Interface edits in a nanobody directed at YhcF

The target is YhcF, a GntR-family DNA-binding transcriptional regulator from Microbacteriaceae, possibly a single domain of it.

Target sequence: MLITVDPGARASLADQVAAQIRHAIARGEFRNGERLPSARELAAAVDVNMHTVLRAYAQLQDDGLIELRRGRGATVLRSGNASFDRLRSLVVELREQAETLGVPLDDLYAMIKGAR

Starting nanobody: QVQLQESGGGLVQAGGSLRLSCTTSGLTFSRTDMSWFRQAPGEEREFVGAISGRRGYTDYADSVKGRFTISRDNAKNTFYLQMNSLKTEDTAVYYCAAQRPSYYDPNVVDYYWGQGTQVTVSS

Folding the sequences together gives this model.
């Protein structure tokens, strides 16, 4: 996970950090229960005050996307991933059917692009 | 032997300004993350703002953003809070805090604390 901050932007540093993590979760970059870096680790990597990261994590927890664990950092909640998990499940099912019917992957891509 | 001493507090009318100072010793000041907190009577200590030690990036609580400005002077080992457009809600004891090394919980910040300076904003 690569996070950057722009200290000249209108959004606070905490909002910028939270938004990037929220976007990464929405893109499916995390499994259910996958750990985010500790606030100490992320603050060092981004060069922000550690409290800025804690504020960002608090926003994500209030949104229901993560939970903080004592001593261990933050983990991604299943409810935060749920709609993306459904999409991934449908993709697995689609690929299994294509294999059964002998449809090459490139043909499957064309079918998806053309679906109406 | 880390020492933090706040100064510059006092009584000011709403809409006025104050500048708080925090002088430090026993730190590598230019590399130390510094924060301001405040505490009103009967309330928990509240984050006000912070500056990172390496690049000097600042962040602020929503309640003070746009009104308060954090800065530092590495030559004087001094950390500042410029408070403008003060409101009665800003009345509190203001604390300077320096992040200290700690491994007890990497999601909890340990601090060295100053003694605090009283800011009172009257209407």
């Amino acid at each position: 996970m690569l996070i950057t901050v722009d200290p000249g932007a209108r959004a606070s540093l905490a909002d910028q950090v939270a938004a990037q993590i929220r976007h990464a979760i929405a893109r499916g970059e995390f499994r259910n229960g996958e750990r985010l870096p500790s606030a100490r680790e992320l603050a060092a990597a981004v060069d922000v005050n550690m409290h800025t990261v804690l504020r960002a994590y608090a926003q994500l927890q209030d949104d229901g996307l993560i939970e903080l664990r004592r001593g261990r950092g933050a983990t991604v909640l299943r409810s935060g991933n749920a709609s993306f998990d459904r999409l991934r499940s449908l993709v697995v099912e689609l690929r299994e059917q294509a294999e059964t019917l002998g449809v090459p992957l490139d043909d499957l891509y064309a079918m998806i692009k053309g679906a109406r | 032997q880390v020492q933090l001493q706040e100064s510059g507090g006092g009584l000011v009318q709403a809409g006025g300004s104050l500048r708080l100072s925090c002088t430090t010793s026993g730190l590598t000041f230019s590399r130390t993350d510094m924060s301001w907190f405040r505490q009103a009577p009967g309330e928990e200590r509240e984050f006000v703002g912070a500056i990172s030690g390496r690049r000097g990036y600042t962040d602020y609580a929503d309640s003070v953003k746009g009104r308060f400005t954090i800065s530092r002077d590495n030559a004087k080992n001094t950390f500042y809070l410029q408070m403008n457009s003060l409101k009665t809600e800003d009345t509190a004891v203001y604390y300077c805090a320096a992040q200290r090394p700690s491994y007890y919980d990497p999601n909890v910040v340990d601090y060295y604390w100053g003694q605090g300076t009283q800011v009172t904003v009257s209407s």

The site centres on the target's Asp47 to Arg55, which run from a loop into a helix and meet the binder's CDR2, CDR1 and framework. CDR2 also reaches the target's N-terminal region, while CDR3 lies against its Ser38 to Arg40, Met50 and Gly71. Numbering is sequential along each chain, without an antibody scheme. All structures and binding effects are computed, not measured.

1. R54M, S102G and D105P in the binder produce much looser predicted binding than the starting design, the first running best. Arg54 had formed a salt bridge with target Asp47, while Ser102 and Asp105 had hydrogen-bonded to target Arg40 and Gly71. The variant has no reliable pose, so the cause cannot be located.

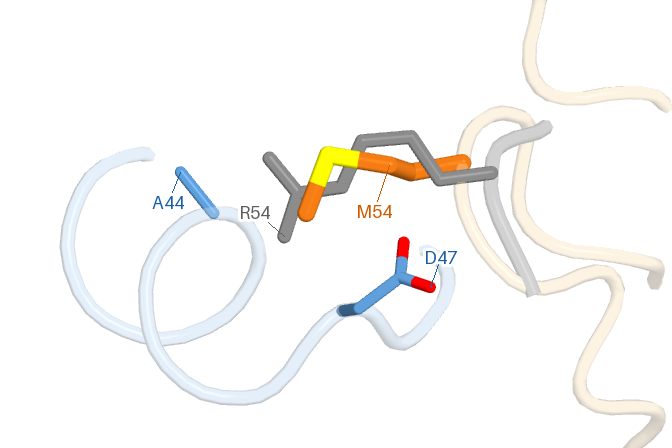
R54M beside target Ala44 and Asp47, with the old side chain gray, the new one orange and target residues blue. Only one of the repeated predictions is pictured each time, with dashes for its possible hydrogen bonds; a bond that most other predictions lack is treated as absent in the text.

2. After S102T, P106D and N107P, the binder is expected to show a large loss in affinity. The original CDR3 residues held the target's Ser38 to Arg40, partly through backbone hydrogen bonds. No dependable pose emerges; proline at 107, which restricts the backbone and cannot donate a hydrogen bond, may distort the loop.

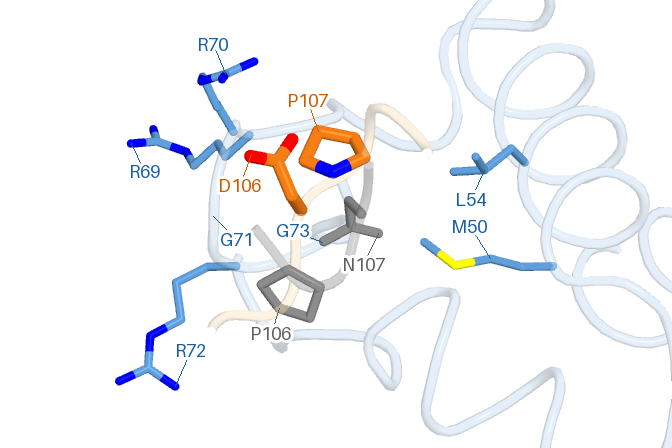
N107P and P106D with target Met50, Leu54 and Arg69 to Gly73.

3. With D33E and G53R, the modelled hold on the target is tighter, and both edits carry forward. In CDR1, Asp33 only grazed the target, whereas the longer glutamate packs against target Asn49 and hydrogen-bonds to the Met50 backbone. Arg53 merely brushes target Asp47. Binder Met34 and Ile51 gain backbone bonds to Asn49, plausibly outweighing the loss of Ser35's bond there and Arg54's salt bridge.

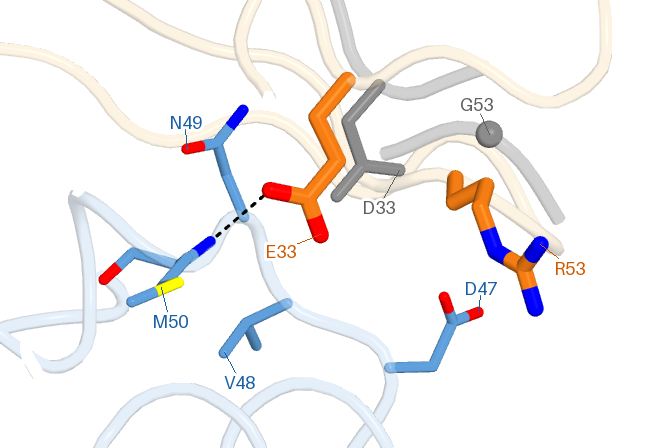
D33E and G53R with target Asp47 to Met50.

4. When Y57W and V109F are introduced, predicted binding is greatly weakened. Tryptophan covers the same target residues as tyrosine, Val5 and Pro7, and Phe109 extends its packing from target Met50 to His51 and Leu54. However, binder Ser52 loses a hydrogen bond to target Asp47, suggesting that the added bulk disturbs the fit.

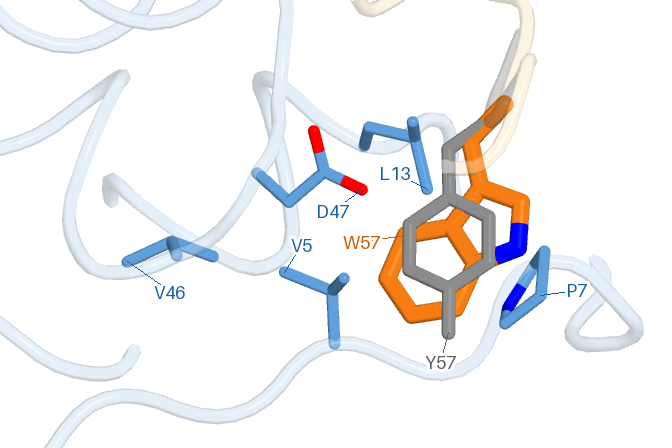
Y57W with target Val5, Pro7, Leu13, Val46 and Asp47.

5. I51L, N107S and V109A produce looser predicted binding than the running best. Leu51 and Ala109 preserve their predecessors' contacts, but the short Ser107 gives up asparagine's packing on target Ser38 and Leu68 and its hydrogen bond to the Ala39 backbone. Binder Ser102 also releases target Arg40, so a loosened CDR3 is the likely cost.

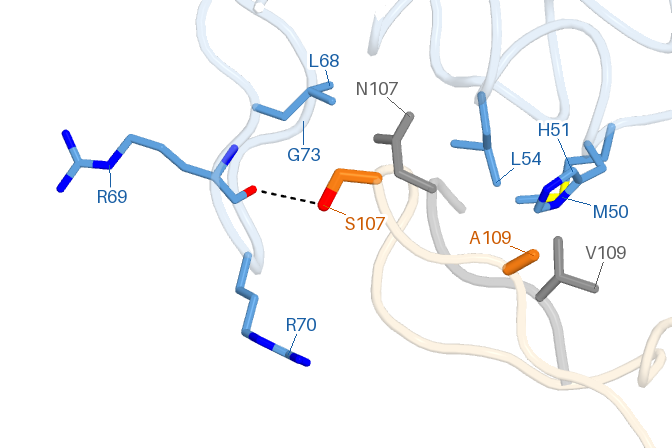
N107S and V109A with target Met50, Leu54, Leu68 and Gly73.

6. After G56K and Y57F, a large loss in affinity is computed. Lys56, like glycine, finds no stable partner, and Phe57 still rests on target Val5 and Pro7. The effect may be indirect, since binder Glu33 and Arg55 lose hydrogen bonds to the backbone of target Met50 and Val46, respectively.

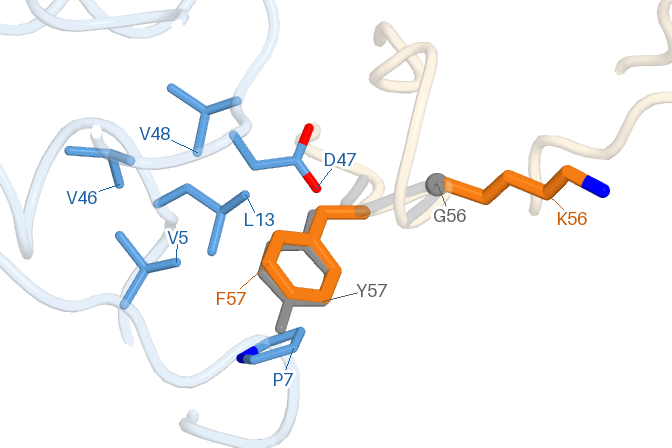
Y57F and G56K with target Val5, Pro7 and Val46 to Val48.

7. E33N, S52H and Y57W leave the modelled hold much looser. Asn33 bonds to target Asn49 instead of the Met50 backbone, His52 loses serine's bond to the Asp47 backbone, and Trp57 adds packing on Val48. The binder's Met34, Ala50 and Ile51 all lose contacts with Asn49, perhaps because the larger rings displace the target loop.

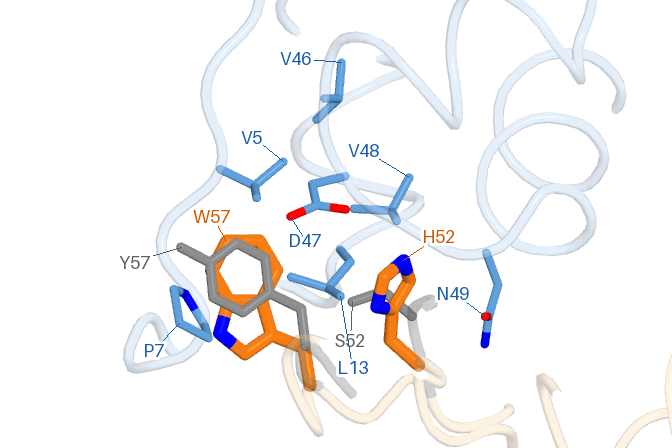
Y57W and S52H with target Val5, Pro7 and Asp47 to Asn49.

8. When R54L, Y103W and Y111F are introduced, predicted binding is essentially unchanged, and the running best stands. Leu54 drops a hydrogen bond to target Ala44 but keeps the packing and backbone bond with Asp47. Position 103 remains peripheral, and Phe111 replaces a hydrogen bond to target His51 with packing. Arginine thus appears dispensable at 54.

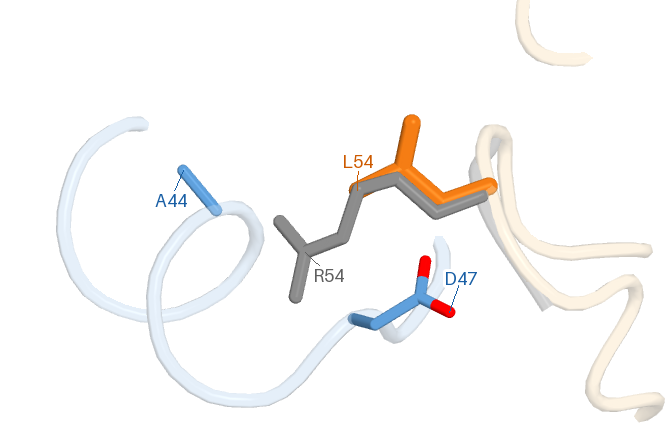
R54L with target Ala44 and Asp47.

9. R54S and S102I produce looser predicted binding. Ile102 retains the backbone bond to target Arg40. Ser54 keeps its backbone bond to target Asp47 but loses the Ala44 bond and, unlike leucine, the packing on Asp47. That packing may matter, although an effect of Ile102 cannot be excluded.

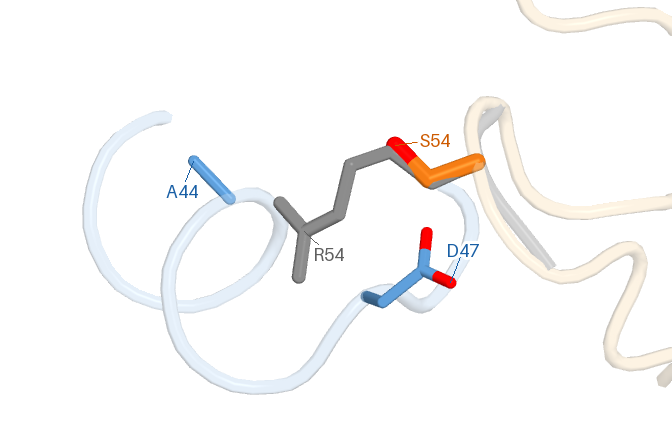
R54S with target Ala44 and Asp47.

10. After Y57N, P106D and Y111E, the binder shows a predicted gain in affinity and becomes the running best. Asn57 trades aromatic packing for a hydrogen bond to the target's Asp47 backbone. Asp106 keeps proline's backbone bond to target Arg40 and adds a salt bridge, while Glu111 both bonds to and packs on target His51. These polar pairings plausibly contribute, and P106D alone seems unlikely to explain trial 2.

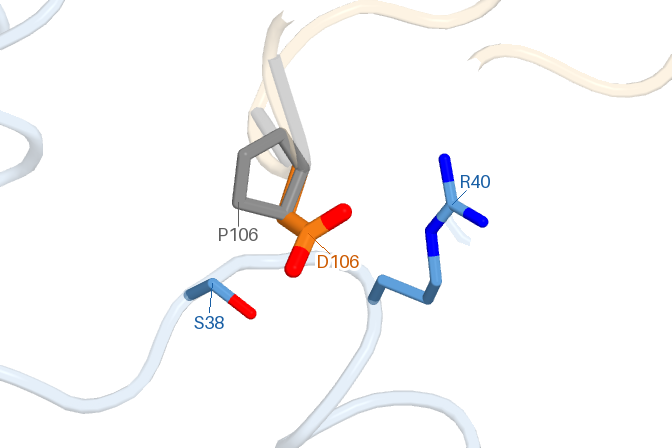
P106D with target Ser38 and Arg40.

11. With I51P, S52G and D59N, the modelled hold is far looser, and no credible pose remains. These CDR2 positions had engaged target Asn49, Asp47, Leu13, Thr52 and Arg55. Proline lacks a backbone NH, glycine lacks serine's hydroxyl, and neutral asparagine cannot form the salt bridge to target Arg55; any could be responsible.

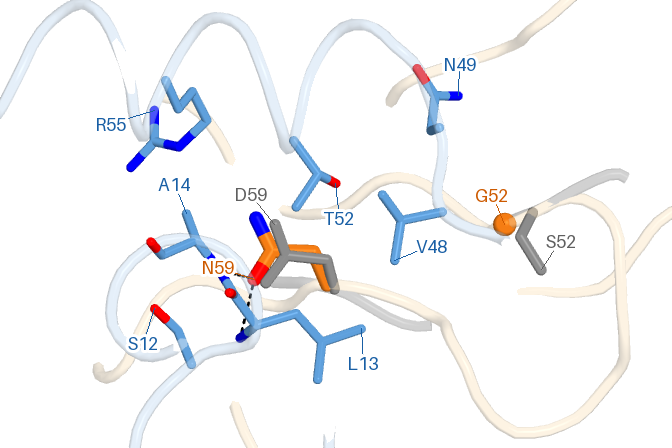
D59N and S52G with target Leu13, Val48, Asn49, Thr52 and Arg55.

12. When S52I and N57L are introduced, predicted binding is weakened. Ile52 packs on target Leu13 and Val48 but forfeits both of serine's hydrogen bonds to Asp47, and Leu57 loses asparagine's bond without finding another partner. Hydrophobic side chains seem a poor substitute beside this polar loop.

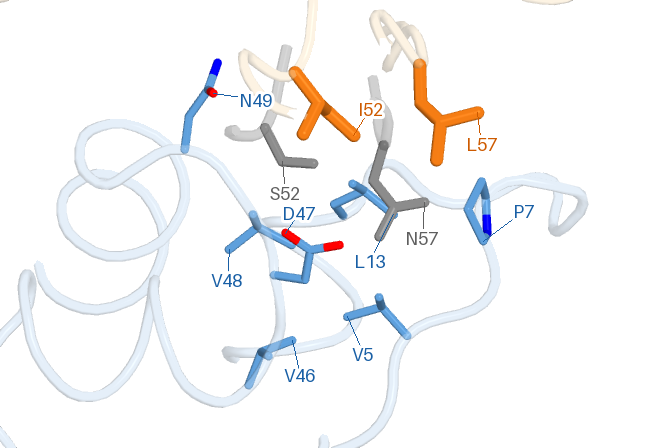
S52I and N57L with target Leu13 and Val46 to Asn49.

13. G56S, D59N and D105Y produce much looser predicted binding, with no trustworthy pose. Gly56 had hardly touched the target, but Asp59 paired with target Arg55 and Asp105 bonded to the Gly71 backbone. Both aspartates have now been replaced twice with this result, though never alone.

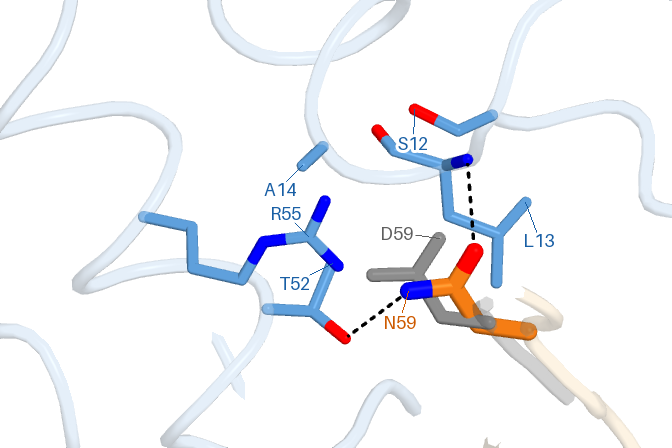
D59N with target Ser12 to Ala14, Thr52 and Arg55.

14. After I51S, Q99P and V109A, the binder is expected to gain affinity, and all three edits are kept. Ser51 preserves the backbone bond to target Asn49, Pro99 loses a marginal contact with Met50, and Ala109 packs on Met50 but no longer on His51. The contacts do not explain the gain.

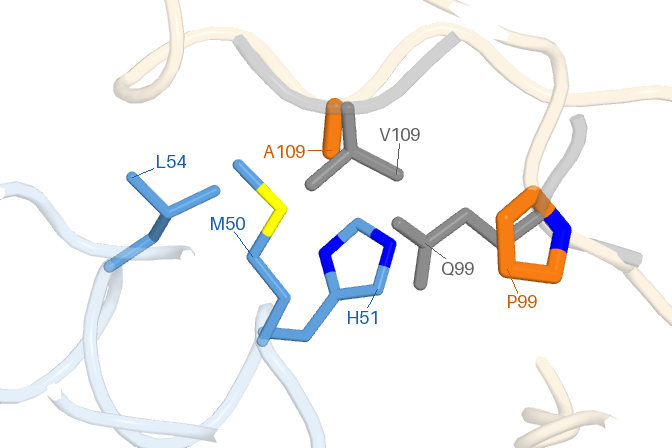
V109A and Q99P with target Met50, His51 and Leu54.

15. R55T, N57S and N107K make the modelled hold much looser. Thr55 exchanges the salt bridge to target Asp47 for a hydrogen bond, Ser57 loses its predecessor's bond to that residue, and Lys107 retains only packing on target Leu68. Binder Asp105 and Asp106 also lose bonds to the target backbone, so both CDR2 and CDR3 appear to suffer.

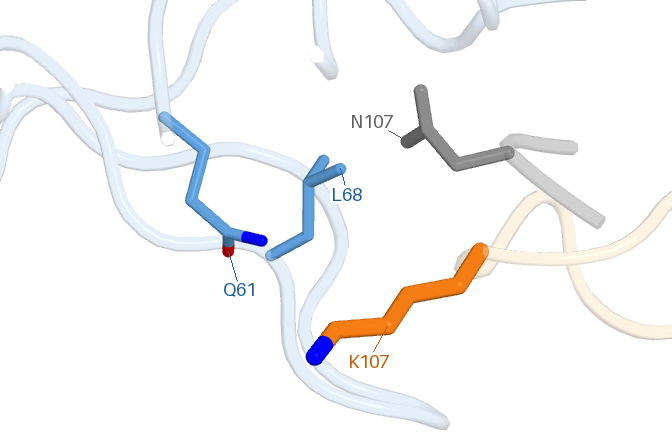
N107K with target Gln61 and Leu68, the old binder superimposed on the new pose.

16. When S52R, R55N and V108T are introduced, predicted binding is weakened. Arg52 gains a salt bridge to target Asp47 but loses serine's hydrogen bonds, and Asn55 abandons all of arginine's contacts there. Thr108 stays marginal. Binder Arg54 also lets go of Asp47, suggesting that one relocated charge cannot replace the network.

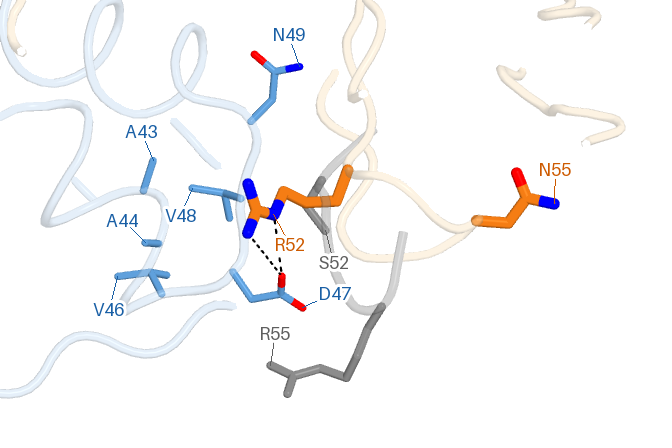
S52R and R55N with target Ala43, Ala44 and Val46 to Asn49.

The best design overall comes from trial 14 and carries D33E, I51S, G53R, Y57N, Q99P, P106D, V109A and Y111E. Its interface is modelled with confidence, and its predicted binding is far better than at the start.

Final nanobody: QVQLQESGGGLVQAGGSLRLSCTTSGLTFSRTEMSWFRQAPGEEREFVGASSRRRGNTDYADSVKGRFTISRDNAKNTFYLQMNSLKTEDTAVYYCAAPRPSYYDDNVADEYWGQGTQVTVSS

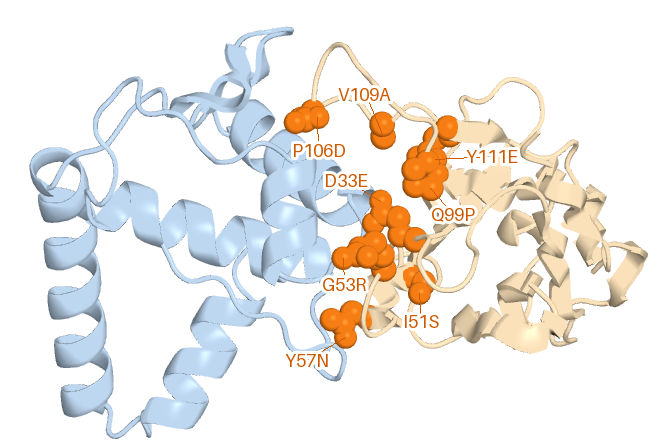
The final complex, with the target pale blue, the binder pale orange and side chains differing from the start as orange spheres.

Because edits always came in groups, individual preferences remain inferences. Around target Asp47, the predictions favor a small hydroxyl at binder position 52, arginine at 55, asparagine at 57 and a side chain able to pack at 54. Glutamate at 33 and the backbones of 34 and 51 hold target Asn49 and Met50, while aspartate at 59 pairs with target Arg55. Framework Phe37 and Phe47 pack on target His51.

In CDR3, the predictions favor Asp105 against the target's Gly71 backbone, Asp106 against Arg40, Asn107 against the Ala39 backbone, Glu111 against His51 and a small hydrophobic residue at 109 against Met50. They disfavor bulk at 52, hydrophobic or aromatic replacements at 57, loss of charge at 55 or 59, and substitution of Ser102, Asp105 or Asn107.